Refining a minibinder against a DUF4314 domain-containing protein

The target is a DUF4314 domain-containing protein from Eubacteriales, possibly a single domain of it: MIKAEKLQTLQIQYPFGSRIELLQMDDPTSPLVGTKGTIIGVDDIGDILVDWDNGSFLNVVLEVDRIRKNSE

The starting minibinder is: SKEIKKLIEYFREKKALLREVIKKLDIDEDDVIELKLYLRKFDYVLNKLEKGEEPDEEIIKKVEEAIEIIDKLIYENLN

Structure prediction before any mutation:
């Protein structure tokens, strides 16, 4: 169960509409490293909802995945 | 087809159940991470089926494993 303070912190750090790049996702279903996407939210279990440019919607599990925010 | 629609509905229901397990049961943090990774497998399989594509059989097996884990967790926490 995620605490409201942590959820709010994640929403500030990963706001809707932010552009990101995938750096690491050790998952056979992942997009290629370097794939870009747009944040569409933080869900109620603390995962980052992403609309990846390749058409997938795989969530980011921050505990194990790595992403970076792009300035654009 | 009607069979694919039923399969999609089934996996959507099990995905929703897994999310409820994560939110409501008192589960160890390391186990929550594992369950989150299973959620990703559900999302992959559903995306493939909704596009009319065939999901990787190895990933379908992971989803089936997750369903068994969900059933065990619910049983253990309802009693």
């Amino acid at each position: 169960m995620i605490k409201a303070e942590k959820l709010q912190t994640l929403q500030i750090q990963y706001p809707f509409g932010s552009r990101i790049e995938l750096l690491q996702m050790d998952d056979p279903t992942s997009p290629l490293v370097g794939t870009k996407g747009t944040i569409i939210g933080v869900d109620d279990i603390g995962d980052i909802l992403v609309d990846w440019d390749n058409g997938s919607f795989l969530n980011v599990v921050l505990e194990v995945d790595r992403i970076r925010k792009n300035s654009e | 087809s009607k069979e694919i629609k039923k399969l999609i509905e089934y996996f959507r229901e099990k995905k929703a159940l897994l999310r409820e397990v994560i939110k409501k049961l008192d589960i160890d943090e390391d186990d929550v991470i594992e369950l989150k990774l299973y959620l990703r497998k559900f999302d992959y399989v559903l995306n493939k089926l909704e596009k009319g594509e065939e999901p990787d059989e190895e990933i379908i097996k992971k989803v089936e494993e997750a369903i068994e884990i969900i059933d065990k967790l619910i049983y253990e926490n309802l009693n």

All structures and binding effects described here are computed predictions that only experiments could confirm.

What happens with Y44Q/I59N, given that binder Y44 rests against target T29 and binder I59 against target P28? The pair comes out ahead in the prediction and becomes the baseline, the design that subsequent substitutions build on. Q44 hydrogen bonds to target D27 and T29 and touches target L58, while binder N59 also bonds to T29. Binder R40 loses its salt bridge to target D27. The amides probably suit the polar groups of this target loop, though neither can be credited alone.

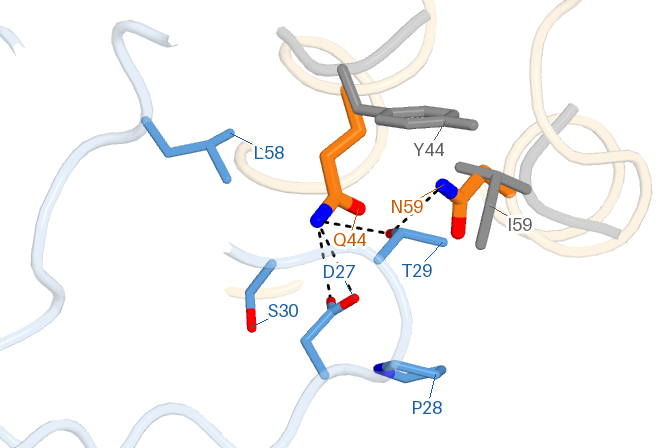
Y44Q/I59N is shown near target D27, P28, T29 and L58, with old side chains in gray, new ones in orange and target residues in blue. Dashes in these pictures mark polar contacts in a single prediction; some don't hold up in repeat predictions, and the text doesn't count them.

Binder I22 leans on target I45, while binder K36 hydrogen bonds to the I45 backbone and forms salt bridges with target D47 and E63. How does I22Y/K36W fare? The calculation strongly disfavors it, and the baseline stays. The binder can no longer be placed reliably, perhaps because the rings crowd I45 and tryptophan offers the acids no positive charge.

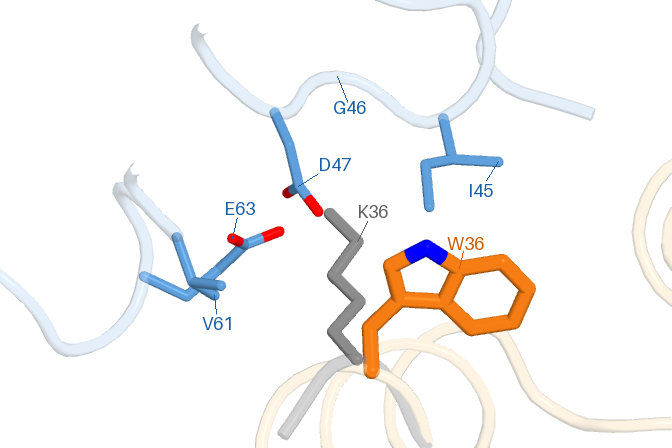
K36W is overlaid on the baseline's pose beside target I45, D47, V61 and E63.

What about K36M/Q44R, which replaces that same lysine and the glutamine bonded to target D27 and T29? This round underperforms badly in silico and is dropped. No dependable binding geometry emerges. Methionine resembles lysine in shape but lacks its charge, a plausible cause, although the longer arginine at 44 could also interfere.

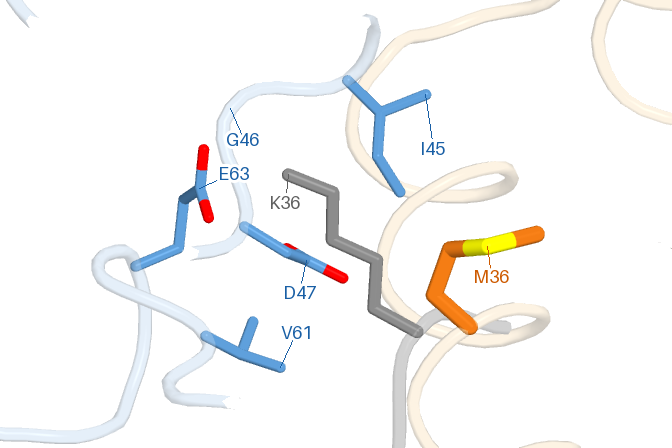
K36M is shown with target I45, D47, V61 and E63.

Binder R19 pairs with target D43 and D44, binder R40 pairs with target D65 and bonds to the backbone of target N59, and the binder's own D43 grazes target L58 and N59. What does R19A/R40G/D43N do? It is predicted to be severely damaging and is discarded. The binder's position becomes uncertain. Removing the arginines probably costs attraction to this acidic surface, and glycine may loosen the second helix.

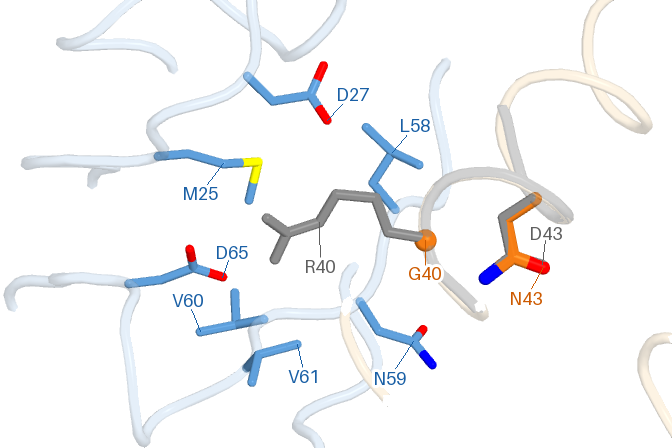
R40G/D43N is overlaid on the baseline's pose near target M25, L58, N59 and D65.

Besides its salt bridges, binder R19 touches target I45. Binder K24 has no lasting partner, and binder D56 lies against target T29. Where does R19F/K24F/D56H land? It outperforms the baseline in silico, and all three substitutions carry forward. F19 lies across target D43, D44 and I45, F24 meets target M1, and H56 stays against T29. A broad ring over I45 may make up for the lost salt bridges, but the gain belongs to the set.

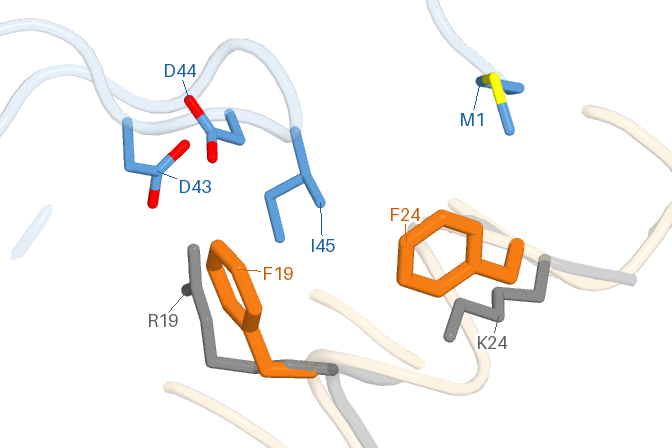
R19F/K24F is shown with target M1, D43, D44 and I45.

What follows from L25Y/L37R, where binder L25 only brushes target M1 and binder L37 skims target V61 and V64? The variant comes out behind in the prediction and is set aside. Y25 has no persistent contact, while R37 gains a salt bridge to target D26. That bridge may be worth less than a leucine near the valines, or the tyrosine may suit the binder's loop poorly.

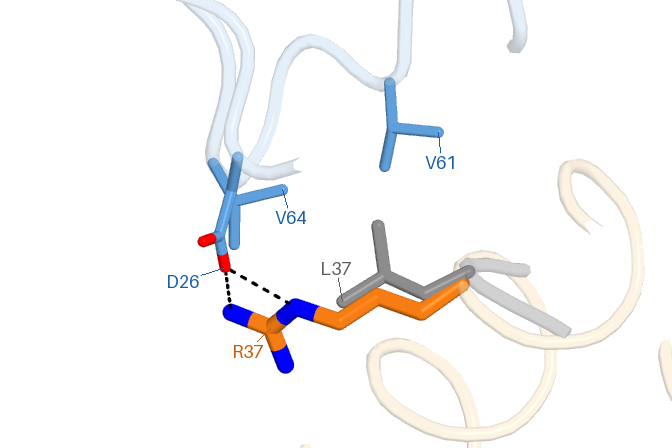
L37R is shown with target D26, V61 and V64.

Binder F19 covers target D43 through I45, binder I33 sits against target E63, and binder L39 just reaches I45. How does F19V/I33R/L39F compare? It is predicted to destabilize the complex greatly, so the baseline holds. R33 contacts target E63 and V64 and F39 meets I45, but V19 retains only I45, and binder N59 loses its bond to target T29. Reduced coverage at 19 is one likely contributor.

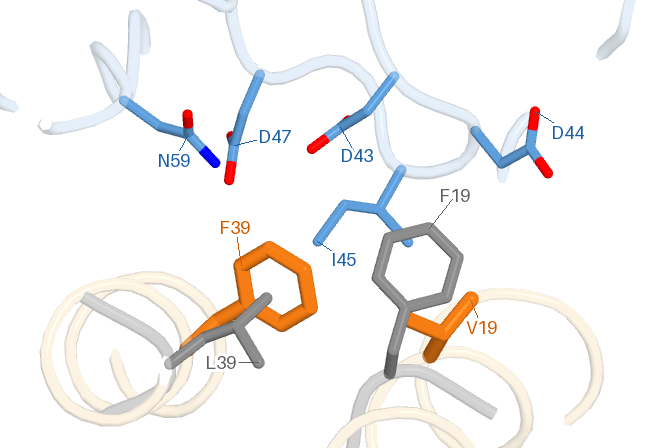
F19V/L39F is shown near target D43, D44, I45 and N59.

Neither binder E53, in a loop, nor binder E68, in the third helix, holds a target contact. What is the effect of E53K/E68K? The charge reversals are predicted to be tolerated, with essentially no change, and are not kept. Neither lysine engages the target, which suggests that positive charge adds little away from the target's acids.

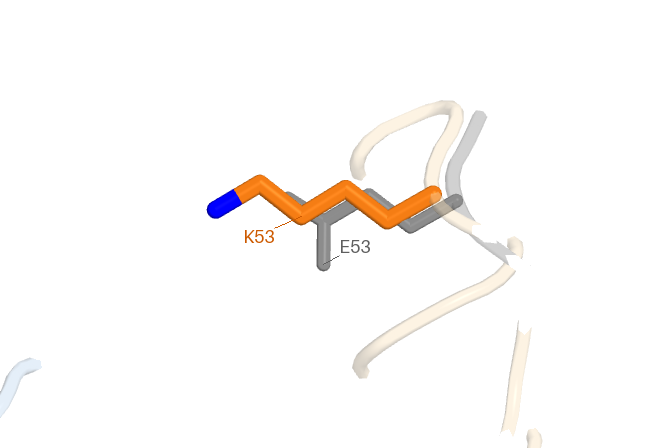
E53K is shown with no target residue close enough to draw.

What comes of L37V/R40I, when binder L37 lightly touches target V61 and V64, and binder R40 lies along target M25 and L58 while pairing with target D65? It falls far behind in the prediction and is dropped. V37 grazes V64, and I40 settles against target N59 and V61. These contacts probably cannot replace the salt bridge to D65, and both new side chains branch near the backbone, which helices tend to accommodate less well.

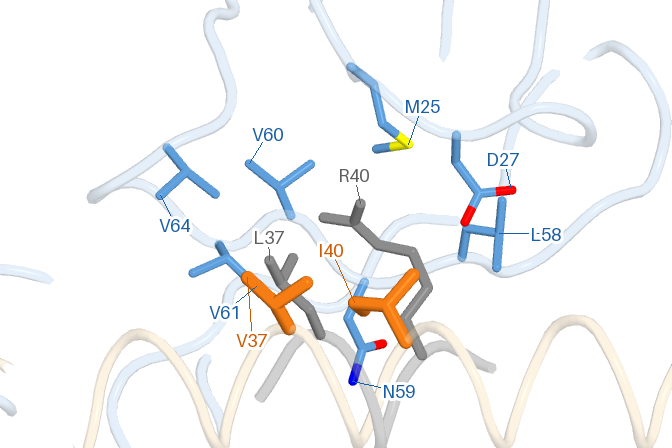
L37V/R40I is shown near target M25, N59, V61 and V64.

Binder K36 pairs with target D47 and E63, binder R40 pairs with target D65, and binder N59 bonds to target T29. How does the calculation treat K36G/R40Q/N59S? It disfavors the set heavily, leaving the baseline in place. There is no trustworthy arrangement to inspect, but losing both positive charges from the second helix is a likely cause.

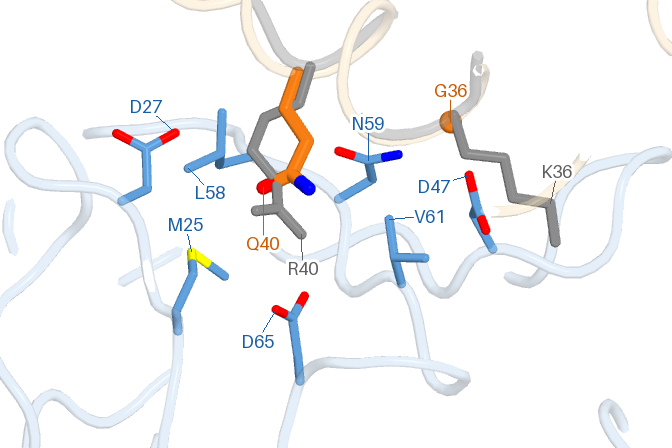
K36G/R40Q is overlaid on the baseline's pose near target M25, D47, V61 and D65.

And E68P/I74V, at two positions in the binder's third helix that have no regular contact with the target? This pair is predicted to be advantageous and joins the baseline. Neither new residue engages the target, although binder K36 now also nestles against its salt bridge partner, target E63. The contacts do not really explain the gain, particularly as proline usually disrupts helices.

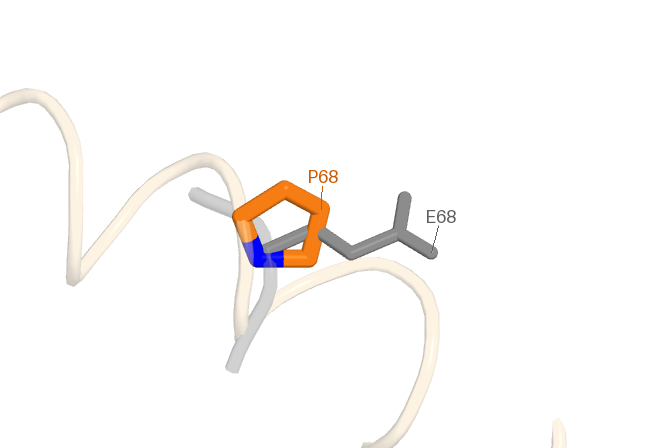
E68P is shown with no target residue in drawing range.

Binder E58 makes glancing contact with target P28, while binder I8 and K61 have no consistent target partner. What does I8A/E58G/K61N bring? It underperforms in silico and is not kept. None of the new residues holds a target contact. Glycine's flexibility and the smaller side chain at 8 may weaken the binder's own fold, since little changes at the interface.

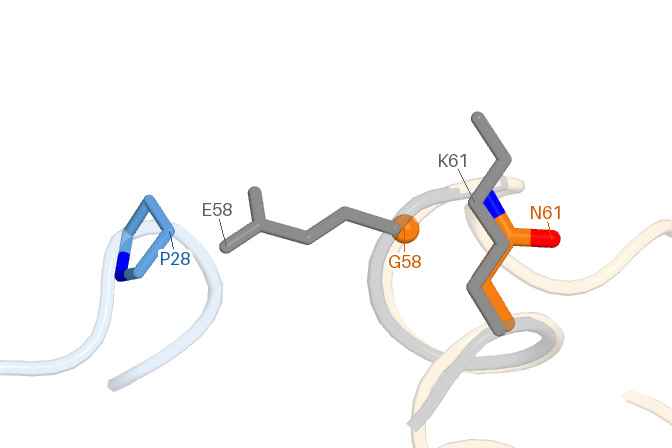
E58G/K61N is shown with target P28.

Binder F19 spans target D43 through I45, binder L37 brushes target V64, and binder K41 forms a salt bridge with target D27. How does F19M/L37A/K41E turn out? The round is predicted to be very damaging, and the baseline remains. M19 touches only I45, A37 loses touch with the target, and E41 puts a negative charge beside D27. Repulsion and reduced coverage probably both contribute.

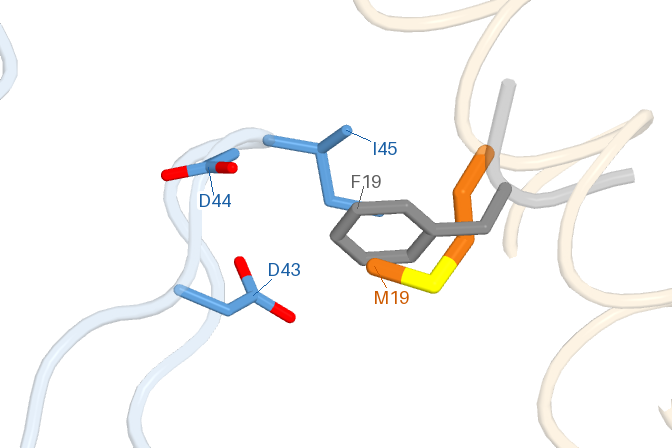
F19M is shown with target D43, D44 and I45.

What if F19V/R40I replaces both the binder's ring over target I45 and its arginine paired with target D65? The variant is strongly disfavored by the calculation and is discarded. No reliable complex is modelled. Each substitution has already appeared in a losing round, and together they may weaken the hold of both the first and second helices.

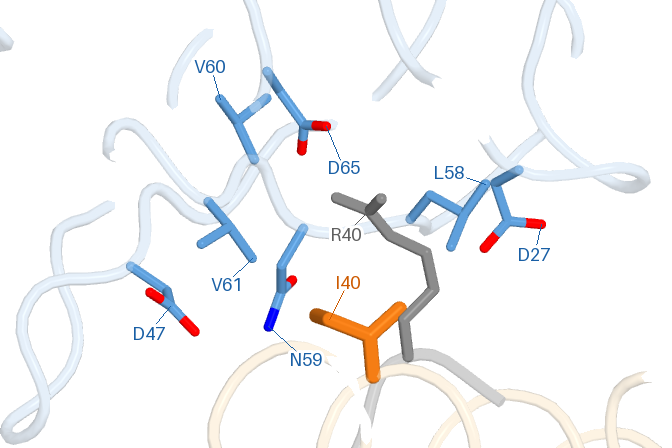
R40I is shown near target D27, N59, V61 and D65.

Binder L25 skims target M1, and binder K36 fits among target I45, D47, V61 and E63. What is the result of L25F/K36R? It comes out behind in the prediction and is not adopted. F25 still only skims M1. R36 keeps the salt bridges to D47 and E63 but loses the close fit and the bond to the I45 backbone, and binder F19 slips off target D43. The site seems to reward lysine's shape as well as its charge, though F25 may share the blame.

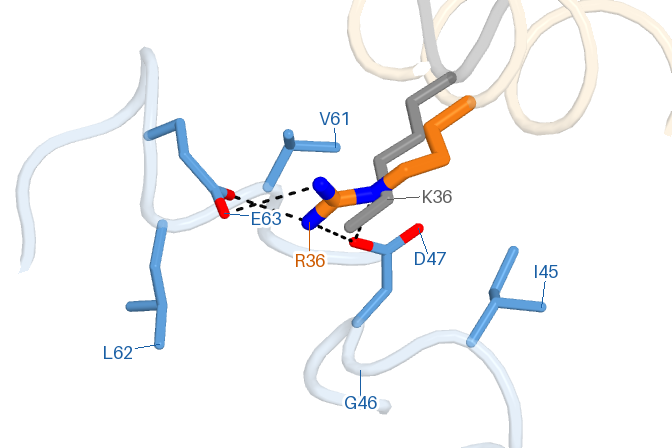
K36R is shown with target I45, D47, V61 and E63.

How about K15R/L25V/K62M, where binder K15 and K62 lack stable target contacts and binder L25 just reaches target M1? The prediction puts it about level with the baseline, which is retained. R15 grazes target N59, V25 keeps the faint touch on M1, and M62 finds no partner. These positions are probably too peripheral for such changes to register.

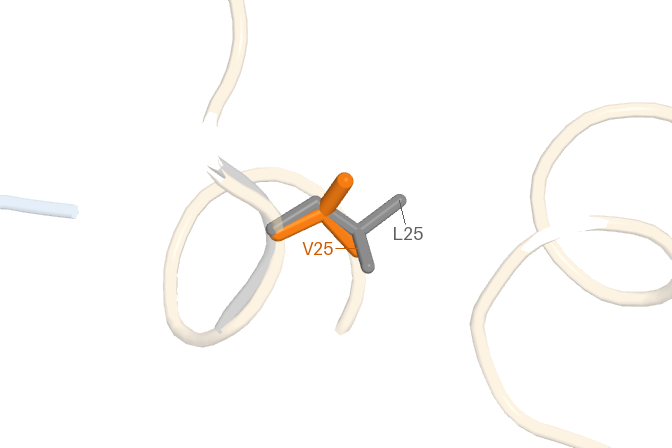
L25V is shown with no target residue near enough to include.

Binder F19 rests on target D43 through I45, binder I33 meets target E63, and binder Q44 bonds to target D27 and T29. What does F19Q/I33T/Q44E change? It is predicted to destabilize the complex sharply and is dropped. T33 still meets E63, but Q19 disengages. E44 keeps the bond to T29 while placing its charge near D27, to which it cannot normally donate a hydrogen bond. That repulsion and the missing ring are plausible causes.

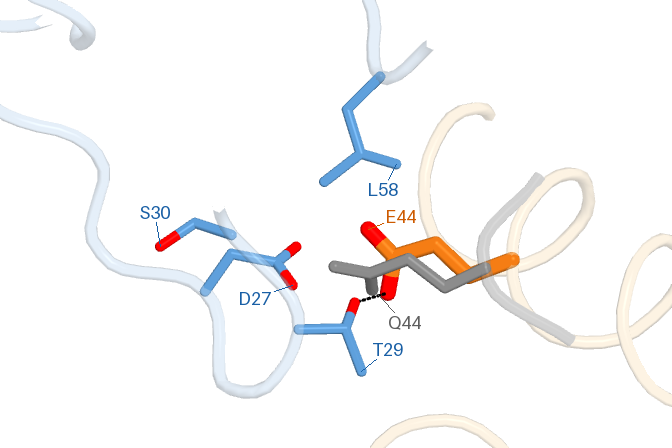
Q44E is shown with target D27, T29, S30 and L58.

Where does K36P/N59H lead, replacing the binder's lysine between target D47 and E63 and its asparagine bonded to target T29? It underperforms in silico by a wide margin and is not kept. H59 bonds to target D27 and touches T29, but P36 contacts only target V61, and binder K23 loses its salt bridge to target D44. Proline likely hurts by removing the lysine's interactions and distorting the second helix.

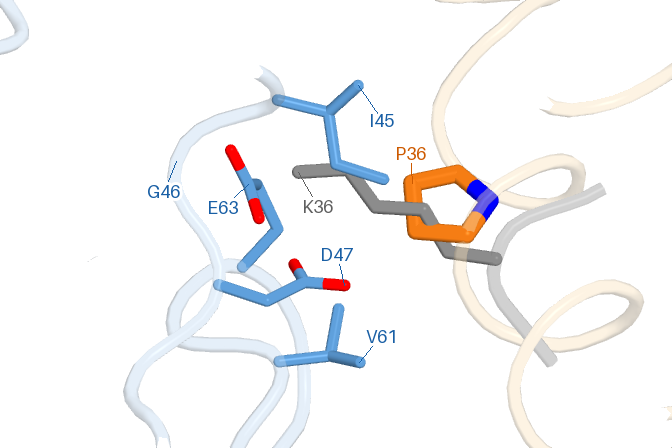
K36P is shown with target I45, D47, V61 and E63.

The best design overall carries Y44Q/I59N, R19F/K24F/D56H and E68P/I74V. It comes out far ahead of the start in the prediction, and its interface is modelled with confidence. Its sequence is: SKEIKKLIEYFREKKALLFEVIKFLDIDEDDVIELKLYLRKFDQVLNKLEKGEEPHEENIKKVEEAIPIIDKLVYENLN

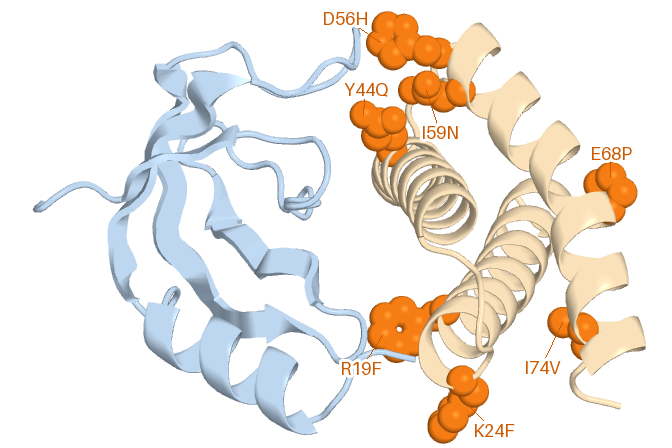
The whole final complex shows the target in pale blue and the binder in pale orange, with side chains that differ from the start as orange spheres.

Against this target, the predictions favor precisely placed positive charges on the binder's second helix: K36 reaching target D47, E63 and the I45 backbone, R40 reaching target D65 and the backbone of target N59, and K41 facing target D27. Every round that replaces one of them falls behind, even with arginine at 36, although no substitution is tested alone.

On the first helix, the calculation favors hydrophobic cover for target I45 from binder F19 and I22, with binder K23 paired to target D44. At the target loop from D27 to T29, it favors neutral hydrogen-bonding side chains, binder Q44 and N59. Binder I33 against target E63 and binder H56 against target T29 complete the interface.

The predictions argue against acids at binder positions 41 and 44, smaller replacements for the ring at 19, and glycine or proline in the second helix. They show no benefit from positive charge away from the interface, and a new salt bridge does not by itself ensure stronger predicted binding.